The target is a transposase InsH N-terminal domain-containing protein from Candidatus Kuenenbacteria.

Target sequence, possibly a single domain: MQHPTDKTSKMLLTTEAELFDKLIDKNDPFRKLEKIIDFDELSEPLRECYSDIGSDGIDVAKGFKALLVQFWEDYSDREMEKALRYNIAIRWFAGFSLTEDTPDHSYFGKLRRRIGPSKLADIFNRVNAILKQYGLFGID

Starting nanobody, numbered sequentially along the chain: QVQLVESGGGLVQPGGRLRLSCAASGFTKHIFVMQWYRQSPGTERELVAAILYRFGYTDYGDSVKGRFTISRDNAKTTVYLEMNSLKPEDTATYYCSAANFFGSYWGRGTQVTVSS

Modelled complex:
């Protein structure tokens, strides 16, 4: 059975999950983060910062994951917009489907302002604590 | 080596002012947030102020809001805490904290004593 024939037969339907699994390096650091952190649980305290859940079309966990990437990569808002739109690993990590519209650059500043530095620092410290627990990065 | 060095603490009368500095060095990854905490004997550490270093957004503990201001040096990895209208209740060891995505780091602290 040939590779092309197998791929043609599997054209019945390759799911987005299968595409992401195939296209994103298994050693990508965002895959490791996704495995060890429950982002739905972690982002739940931020839900109260939203005046209308889902009104922007972006769930609280998606928004938080996008901010986390922005801080991780030190992206400007315009760089983050481009990364979320065109980087498949970042799109997957933040929870956006392949065809889903992604936010423009103005979204990230609004979200940071709505959450505020204290809550972001608290959640960031919790992420750091989990990373330390798994031996990924230490604190002196 | 990652280092946070606080300075500017001391003895001051009630109603006085102090400026604390925290100089960060040795980071290979950029810092996202810098914070000031304080602790009095027999109490848990209390968040005083926070700043998202790159973006400049700030927040404050309720007990210091309106009296304290956190700011940053645009040219250096340094944050400041301007403390005005100091009260005896502000007496504590003040700790600088910095976090990037890979770790959370603390200074050794600087003592602030507000006493008549």
């Amino acid at each position: 059975m040939q590779h092309p024939t197998d791929k043609t037969s599997k054209m019945l339907l390759t799911t987005e999950a299968e595409l992401f699994d195939k296209l994103i390096d298994k050693n990508d650091p965002f895959r490791k983060l996704e495995k060890i952190i429950d982002f739905d649980e972690l982002s739940e305290p931020l839900r109260e910062c939203y005046s209308d859940i889902g009104s922007d079309g972006i769930d609280v966990a998606k928004g938080f994951k996008a901010l986390l990437v922005q801080f991780w990569e030190d992206y400007s808002d315009r760089e983050m917009e481009k990364a979320l739109r065109y980087n498949i690993a970042i799109r997957w990590f933040a929870g956006f489907s392949l065809t889903e519209d992604t936010p423009d650059h103005s979204y990230f500043g609004k979200l940071r302002r709505r959450i505020g530095p204290s809550k972001l620092a608290d959640i960031f410290n919790r992420v750091n604590a989990i990373l330390k627990q798994y031996g990924l990065f230490g604190i002196d | 080596q990652v280092q946070l060095v606080e300075s500017g603490g001391g003895l001051v009368q009630p109603g006085g002012r102090l400026r604390l500095s925290c100089a960060a060095s040795g980071f290979t990854k950029h810092i996202f947030v810098m914070q000031w905490y304080r602790q009095s004997p027999g109490t848990e550490r209390e968040l005083v102020a926070a700043i998202l270093y790159r973006f400049g957004y700030t927040d404050y503990g309720d007990s210091v809001k309106g009296r304290f201001t956190i700011s940053r040096d645009n040219a250096k990895t340094t944050v400041y805490l301007e403390m005005n209208s100091l009260k005896p209740e502000d007496t504590a060891t003040y700790y600088c904290s910095a976090a990037n995505f890979f770790g959370s780091y603390w200074g050794r602290g600087t003592q602030v004593t507000v006493s008549s």

All structures and binding effects here are inferred by computation, not measured.

## Variant 1: Phe55Ile

Phe55, in the nanobody's CDR2, rests against target residues Gln70, Phe71 and Arg112. With isoleucine in its place, the design underperforms the starting sequence in silico and is set aside. The model finds no reliable binding pose, so there are no new contacts to examine. A branched side chain may be a poor stand-in for a flat ring here.

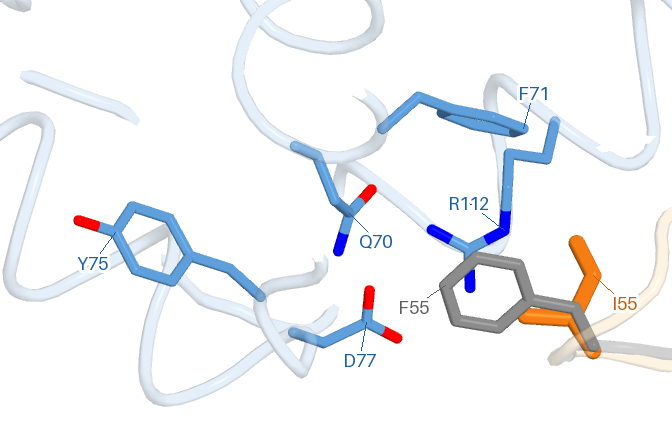
Phe55Ile, overlaid on the earlier pose near target Gln70, Phe71 and Arg112, with the old side chain gray, the new one orange and target residues blue. In every panel, a dashed line is a polar contact in that particular model; only those that persist from model to model count as bonds in the text.

## Variant 2: Phe102Trp

In CDR3, Phe102 lies against the target's Trp72. Changing it to tryptophan is predicted to stabilize the complex, and this variant becomes the current lead. Trp102 keeps that contact and also reaches target Gly138 and Ile139, while the binder's His30 gains a hydrogen bond to the Trp72 backbone. The larger ring probably helps by covering more surface.

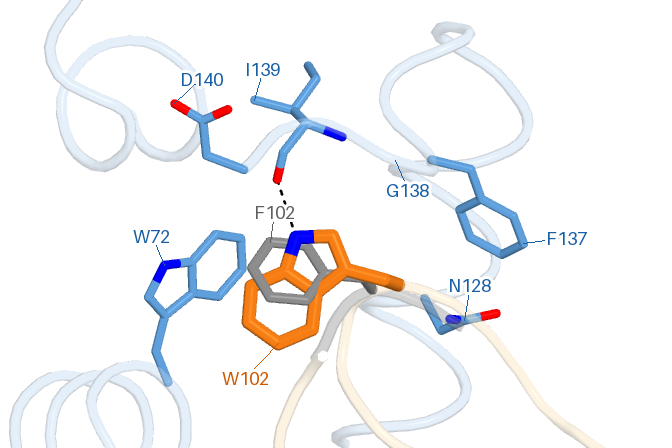
Phe102Trp with target Trp72, Gly138 and Ile139.

## Variant 3: Tyr57Asp

Tyr57 of CDR2 packs against the target's Arg112 and Arg113. The aspartate variant is far superior by the score and takes over as the current lead.

Asp57 forms a salt bridge with Arg112, and the binder's Asp59 gains packing and a backbone hydrogen bond at target Ser118, although Trp102 loses its contact with Trp72. The likely explanation is that a negative charge suits this arginine-rich patch better than a neutral ring does.

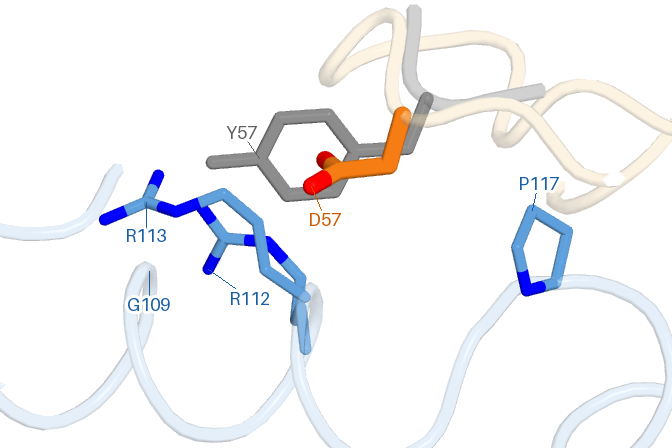
Tyr57Asp with target Arg112, Arg113 and Pro117.

## Variant 4: Phe32Trp and Thr58Ala

Phe32 in CDR1 contacts target Phe71, Ala121 and Phe124, while Thr58 in CDR2 only grazes Pro117. Together the substitutions leave the design about level by the score, and neither is kept. Trp32 retains the old contacts and adds Leu120, and Ala58 stays marginal. The hydrophobic surface seems to have room for a bigger ring, with no net benefit in this pairing.

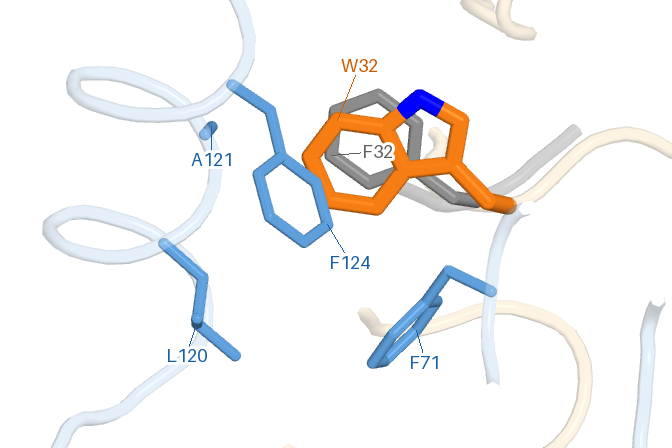
Phe32Trp with target Phe71, Leu120, Ala121 and Phe124.

## Variant 5: Phe55Ile and Phe101Leu

Phe55 lies on target Gln70, Phe71 and Arg112. Phe101, in CDR3, sits among target Phe71, Trp72, Phe124 and Val127, and its backbone hydrogen-bonds to Asn128. Replacing both rings is predicted to destabilize the complex severely, so the current lead stands.

No trustworthy pose emerges. Phe55Ile was already unfavorable in an earlier background, and Phe101Leu may add to the damage, but its share can't be separated.

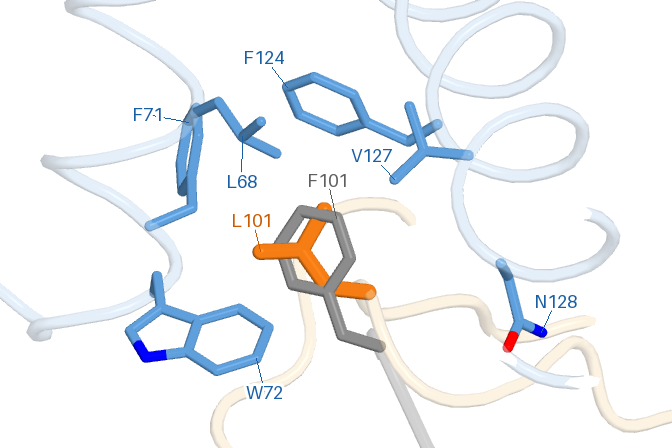
Phe101Leu with target Phe71, Trp72, Phe124 and Val127.

## Variant 6: Arg54Trp

Arg54 in CDR2 makes salt bridges with target Asp74 and Glu79, hydrogen-bonds to the Asp74 backbone and packs against Asp74 and Ser76. The tryptophan variant is inferior by the score and is dropped.

Trp54 makes no persistent contact with the target. The binder's His30 also trades its hydrogen bonds to the Phe71 and Trp72 backbone for one to Asp74. This acidic patch probably needs a positive charge, which tryptophan cannot supply.

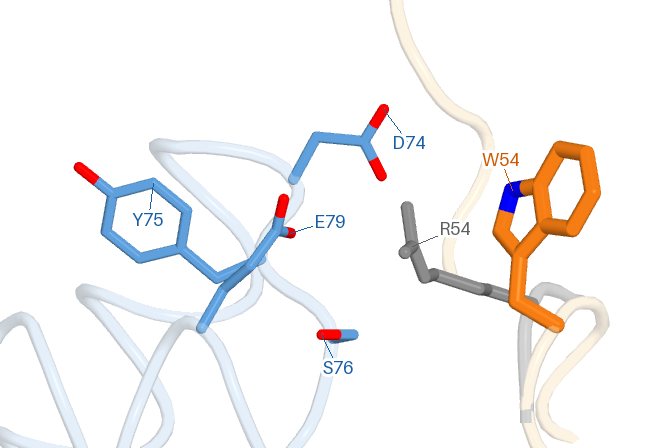
Arg54Trp with target Asp74, Ser76 and Glu79.

## Variant 7: Val33Met and Phe101Leu

Val33 in CDR1 touches target Ala121, and Phe101 occupies the cluster of target Phe71, Trp72, Phe124 and Val127. This pair underperforms the current lead in silico and is not carried forward.

Met33 extends to Pro117 and Leu120. Leu101 keeps Trp72, Phe124 and the backbone bond to Asn128, and picks up Leu68, but loses Phe71 and Val127. Elsewhere, the binder's Arg54 loses its bridge to Glu79. Leucine may fill the cluster less well, or methionine may crowd its neighbors.

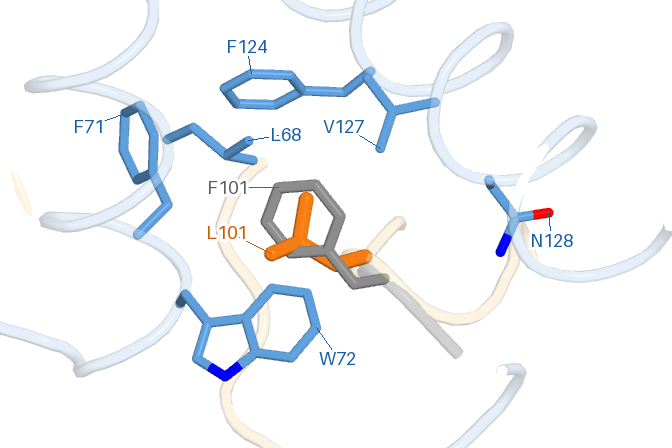
Phe101Leu with target Leu68, Phe71, Trp72, Phe124 and Val127.

## Variant 8: Asp59Trp

Asp59 in CDR2 packs against target Pro117 and Ser118, hydrogen-bonding to both the side chain and the backbone of the serine. Tryptophan here is predicted to destabilize the complex substantially, and it is rejected. Trp59 retains only the Pro117 contact, and the binder's His30 and Arg54 also lose polar interactions. Ser118 sits at the start of a helix, where a carboxylate is likely a much better partner than a bulky ring.

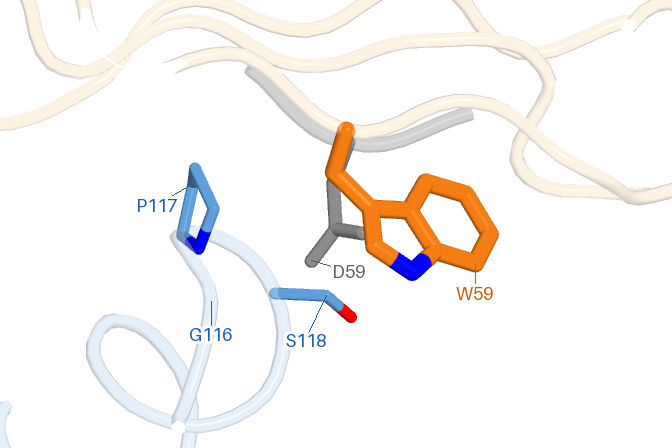
Asp59Trp with target Gly116, Pro117 and Ser118.

## Variant 9: Phe55Lys

Here lysine replaces the CDR2 ring that lies on target Gln70, Phe71 and Arg112. The result is inferior by the score, leaving the current lead in place.

Lys55 reaches the same residues and even hydrogen-bonds to the Tyr75 backbone. However, the binder's Arg54 loses its bond to the Asp74 backbone and its bridge to Glu79. A flexible chain probably packs less well than a ring, and its charge may be unwelcome beside Arg112.

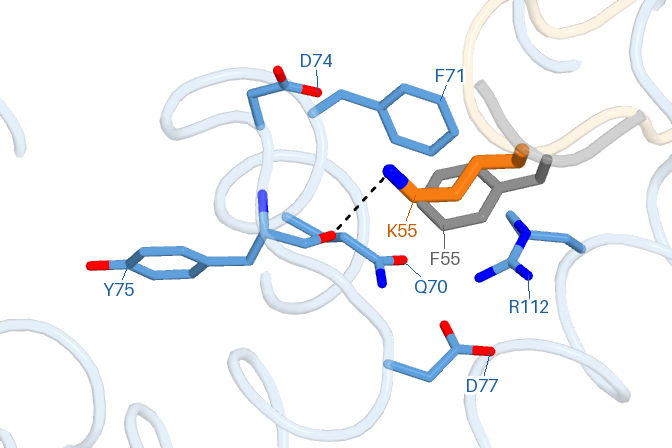
Phe55Lys with target Gln70, Phe71, Tyr75 and Arg112.

## Variant 10: Arg54Lys

The binder's Arg54 bridges to target Asp74 and Glu79 and touches Ser76. With lysine, the design performs about the same in silico, and arginine stays. Lys54 preserves the salt bridge, backbone hydrogen bond and packing at Asp74 but gives up Ser76 and Glu79. Set beside the tryptophan result, this suggests that a positive charge at Asp74 is what matters.

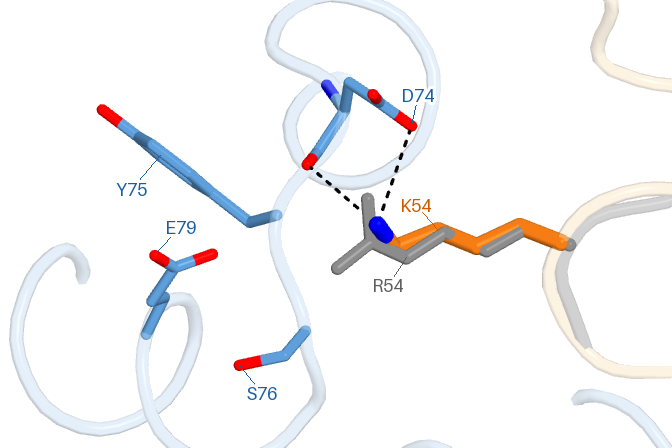
Arg54Lys with target Asp74, Ser76 and Glu79.

## Variant 11: Phe101Met

Phe101 in CDR3 contacts target Phe71, Trp72, Phe124 and Val127, with a backbone bond to Asn128. Methionine is predicted to leave the stability of the complex essentially unchanged, and it is not adopted. Met101 holds on to the aromatic partners while losing Val127 and Asn128. A long, pliable hydrophobic chain can apparently stand in for the ring here.

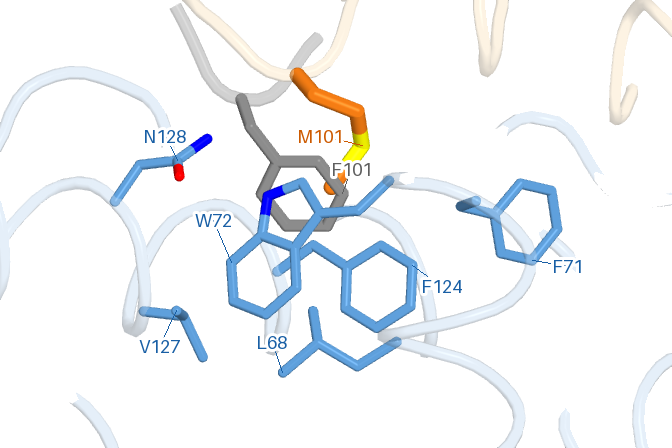
Phe101Met with target Phe71, Trp72, Phe124, Val127 and Asn128.

## Variant 12: Phe55Leu

Leucine takes the place of the binder's Phe55 against target Gln70, Phe71 and Arg112. It underperforms in silico, so phenylalanine remains.

Leu55 touches the same residues, but the binder's Leu52 loses Leu120, and Asp59 loses its packing and backbone bond at Ser118. Hydrophobicity alone seems insufficient. An aromatic face can stack against arginine and other rings in a way leucine cannot, which may also help seat the rest of CDR2.

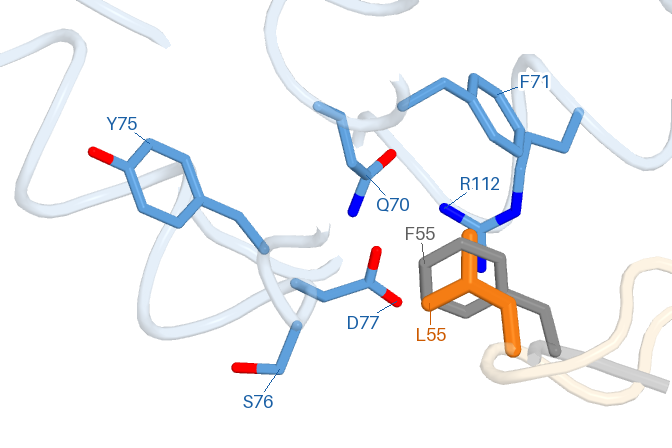
Phe55Leu with target Gln70, Phe71 and Arg112.

## Variant 13: Phe55Leu and Asp59Glu

Both positions are in CDR2, with Phe55 on target Gln70, Phe71 and Arg112, and Asp59 at Pro117 and Ser118. By the score, the combination is inferior to the current lead and is discarded.

Leu55 keeps the same neighbors and Glu59 preserves the hydrogen bonds to Ser118, to which the binder's Gln35 now also bonds. Meanwhile Val33 and Leu52 lose contact with target Ala121 and Leu120, respectively. Phe55Leu alone was also unfavorable, making it the likelier cause.

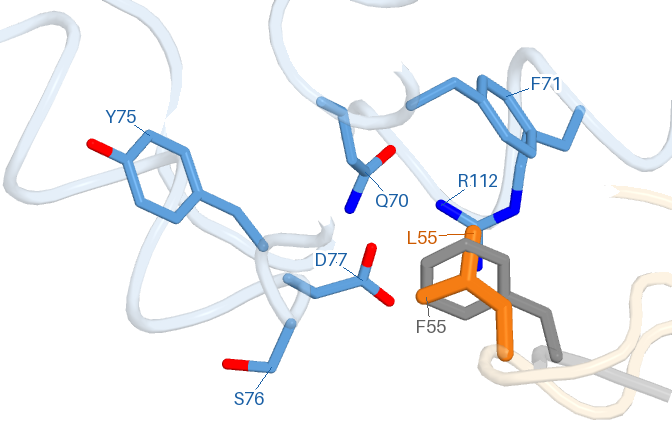
Phe55Leu with target Gln70, Phe71 and Arg112.

## Variant 14: Leu52Gly and Phe55Leu

Leu52 in CDR2 nestles among target Phe71, Arg112, Pro117 and Leu120, sharing Phe71 and Arg112 with Phe55. The double substitution underperforms by a wide margin in silico and is abandoned. The model cannot settle on a pose. Since Phe55Leu alone cost less, removing the Leu52 side chain probably adds harm by leaving a cavity and loosening the loop.

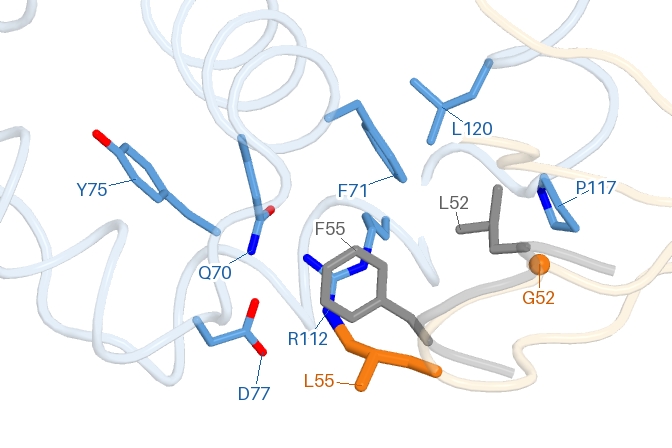
Leu52Gly and Phe55Leu with target Phe71, Arg112, Pro117 and Leu120.

## Variant 15: His30Arg and Ala99Val

His30 in CDR1 hydrogen-bonds to the backbone of target Phe71 and Trp72 and packs against Asp74. Ala99 in CDR3 just brushes target Asn125. The pair is predicted to stabilize the complex, and both substitutions enter the current lead.

Arg30 keeps the histidine's interactions and adds a salt bridge to Asp74, while Val99 packs against Phe124 and Asn125. The binder's Val33 gains Pro117 and Phe124, though Arg54 loses Glu79. Better charge pairing and fuller packing are both plausible reasons, and neither substitution is tested alone.

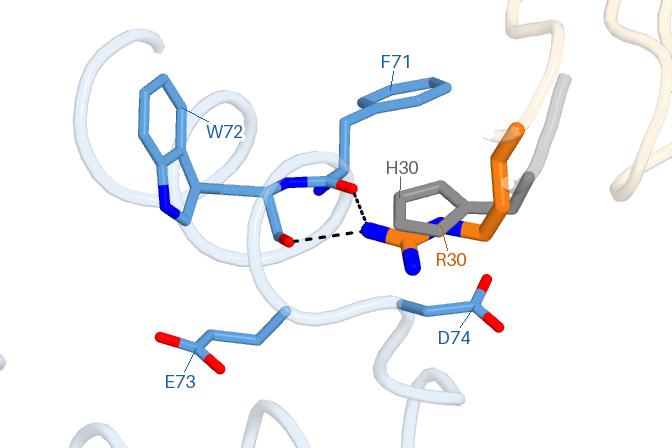
His30Arg with target Phe71, Trp72 and Asp74.

## Variant 16: Lys29Arg and Phe55Gly

Lys29 in CDR1 forms a salt bridge with target Asp140, and Phe55 covers target Gln70, Phe71 and Arg112. This variant is far inferior by the score and goes no further.

Arg29 leaves Asp140 and bonds to the Trp72 backbone, a contact that the binder's Arg30 loses. Gly55 has no lasting target contact, and Arg54 picks up Tyr75 and Arg112. Losing the ring fits the earlier results at position 55, but the rearranged CDR1 may contribute too.

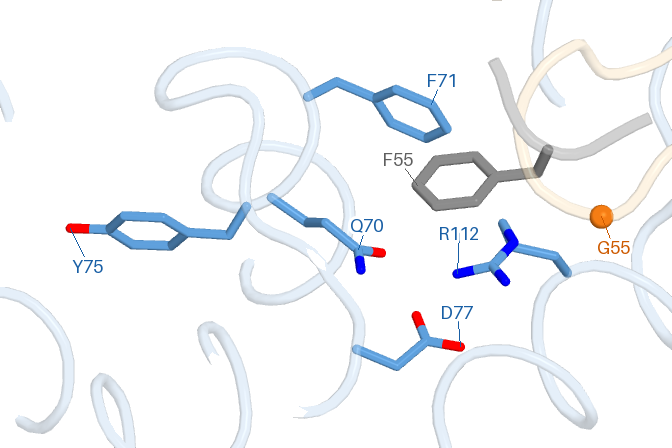
Phe55Gly with target Gln70, Phe71 and Arg112.

## Variant 17: Leu52Trp and Val99Asn

The binder's Leu52 sits among target Phe71, Arg112, Pro117 and Leu120, and Val99 rests on Phe124 and Asn125. A large destabilization of the complex is predicted, so neither substitution is retained.

Trp52 keeps the leucine's contacts and adds Gly116, while Asn99 swaps its packing for a hydrogen bond to Asn125. The binder's Val33 loses Phe124, and Asp59 loses part of its hold on Ser118. Tryptophan may be too bulky, asparagine too polar beside Phe124, or both.

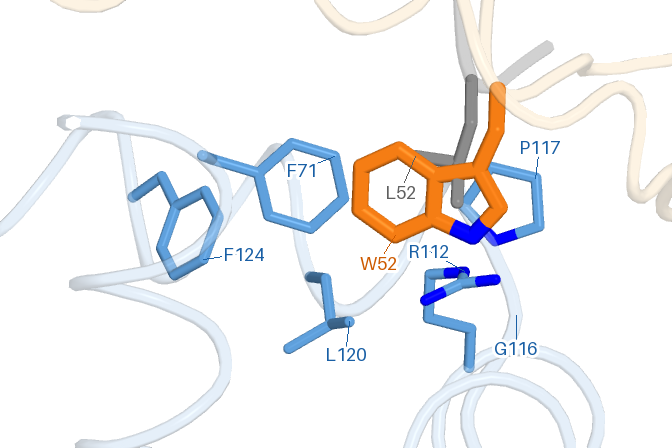
Leu52Trp with target Phe71, Arg112, Gly116, Pro117 and Leu120.

## Variant 18: Asp59Glu

Asp59 in CDR2 packs against target Pro117 and Ser118 and hydrogen-bonds to the serine. Glutamate is about equal by the score, and aspartate stays. Glu59 loses the packing on Ser118 but maintains the hydrogen bonds to its side chain and backbone. The carboxylate appears to matter more than the exact chain length.

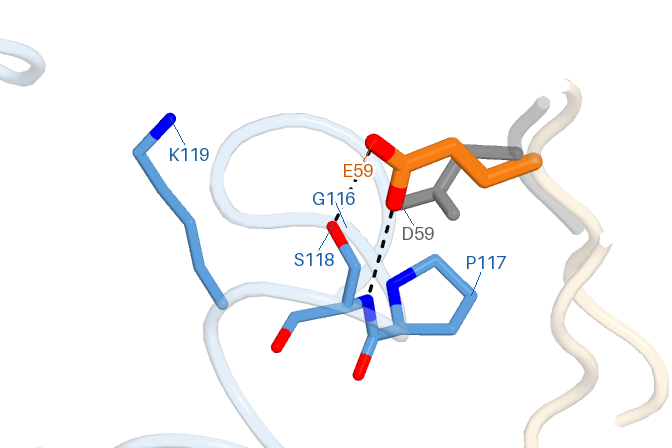
Asp59Glu with target Pro117 and Ser118.

## The resulting design and what the target favors

The best design is variant 15, which carries His30Arg, Tyr57Asp, Ala99Val and Phe102Trp. It far outperforms the starting nanobody in silico, and its interface is modelled with confidence.

Final sequence: QVQLVESGGGLVQPGGRLRLSCAASGFTKRIFVMQWYRQSPGTERELVAAILYRFGDTDYGDSVKGRFTISRDNAKTTVYLEMNSLKPEDTATYYCSAVNFWGSYWGRGTQVTVSS

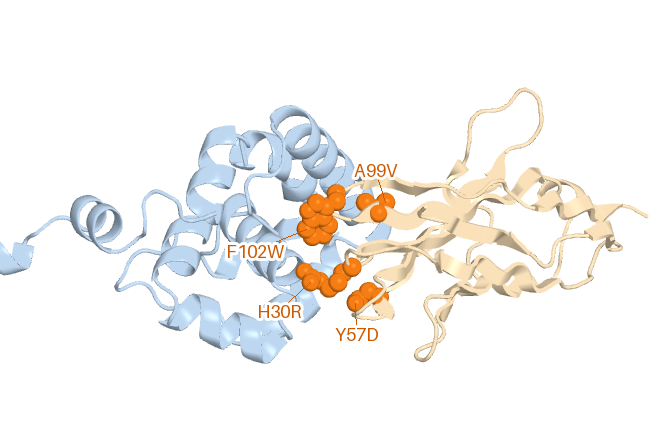
The final complex, with the target pale blue, the binder pale orange and the side chains that differ from the start as orange spheres.

The predictions favor a hydrophobic center, with binder residues Phe32, Val33, Leu52, Val99 and Phe101 covering the surface formed by target Phe71, Trp72, Pro117, Leu120 and Phe124. Position 101 takes phenylalanine or methionine, and position 55 prefers its phenylalanine against Gln70, Phe71 and Arg112 to every alternative tried.

Around that center, they favor complementary polar groups. Target Asp74 suits arginine or lysine at binder position 54 and pairs with Arg30, Asp140 pairs with Lys29, and Ser118 suits aspartate or glutamate at 59. The CDR3 backbone and Ser104 supply hydrogen bonds around target Asn125 and Asn128. Aspartate at 57, near the target's arginines, gives the largest predicted gain, and tryptophan at 102 also helps. Neither shows a steady contact in the final model, so their mechanisms remain uncertain.

The predictions argue against removing the ring at 55 or putting tryptophan in place of the charges at 54 and 59. Glycine and tryptophan at 52 also look risky, although each was tried only alongside another substitution.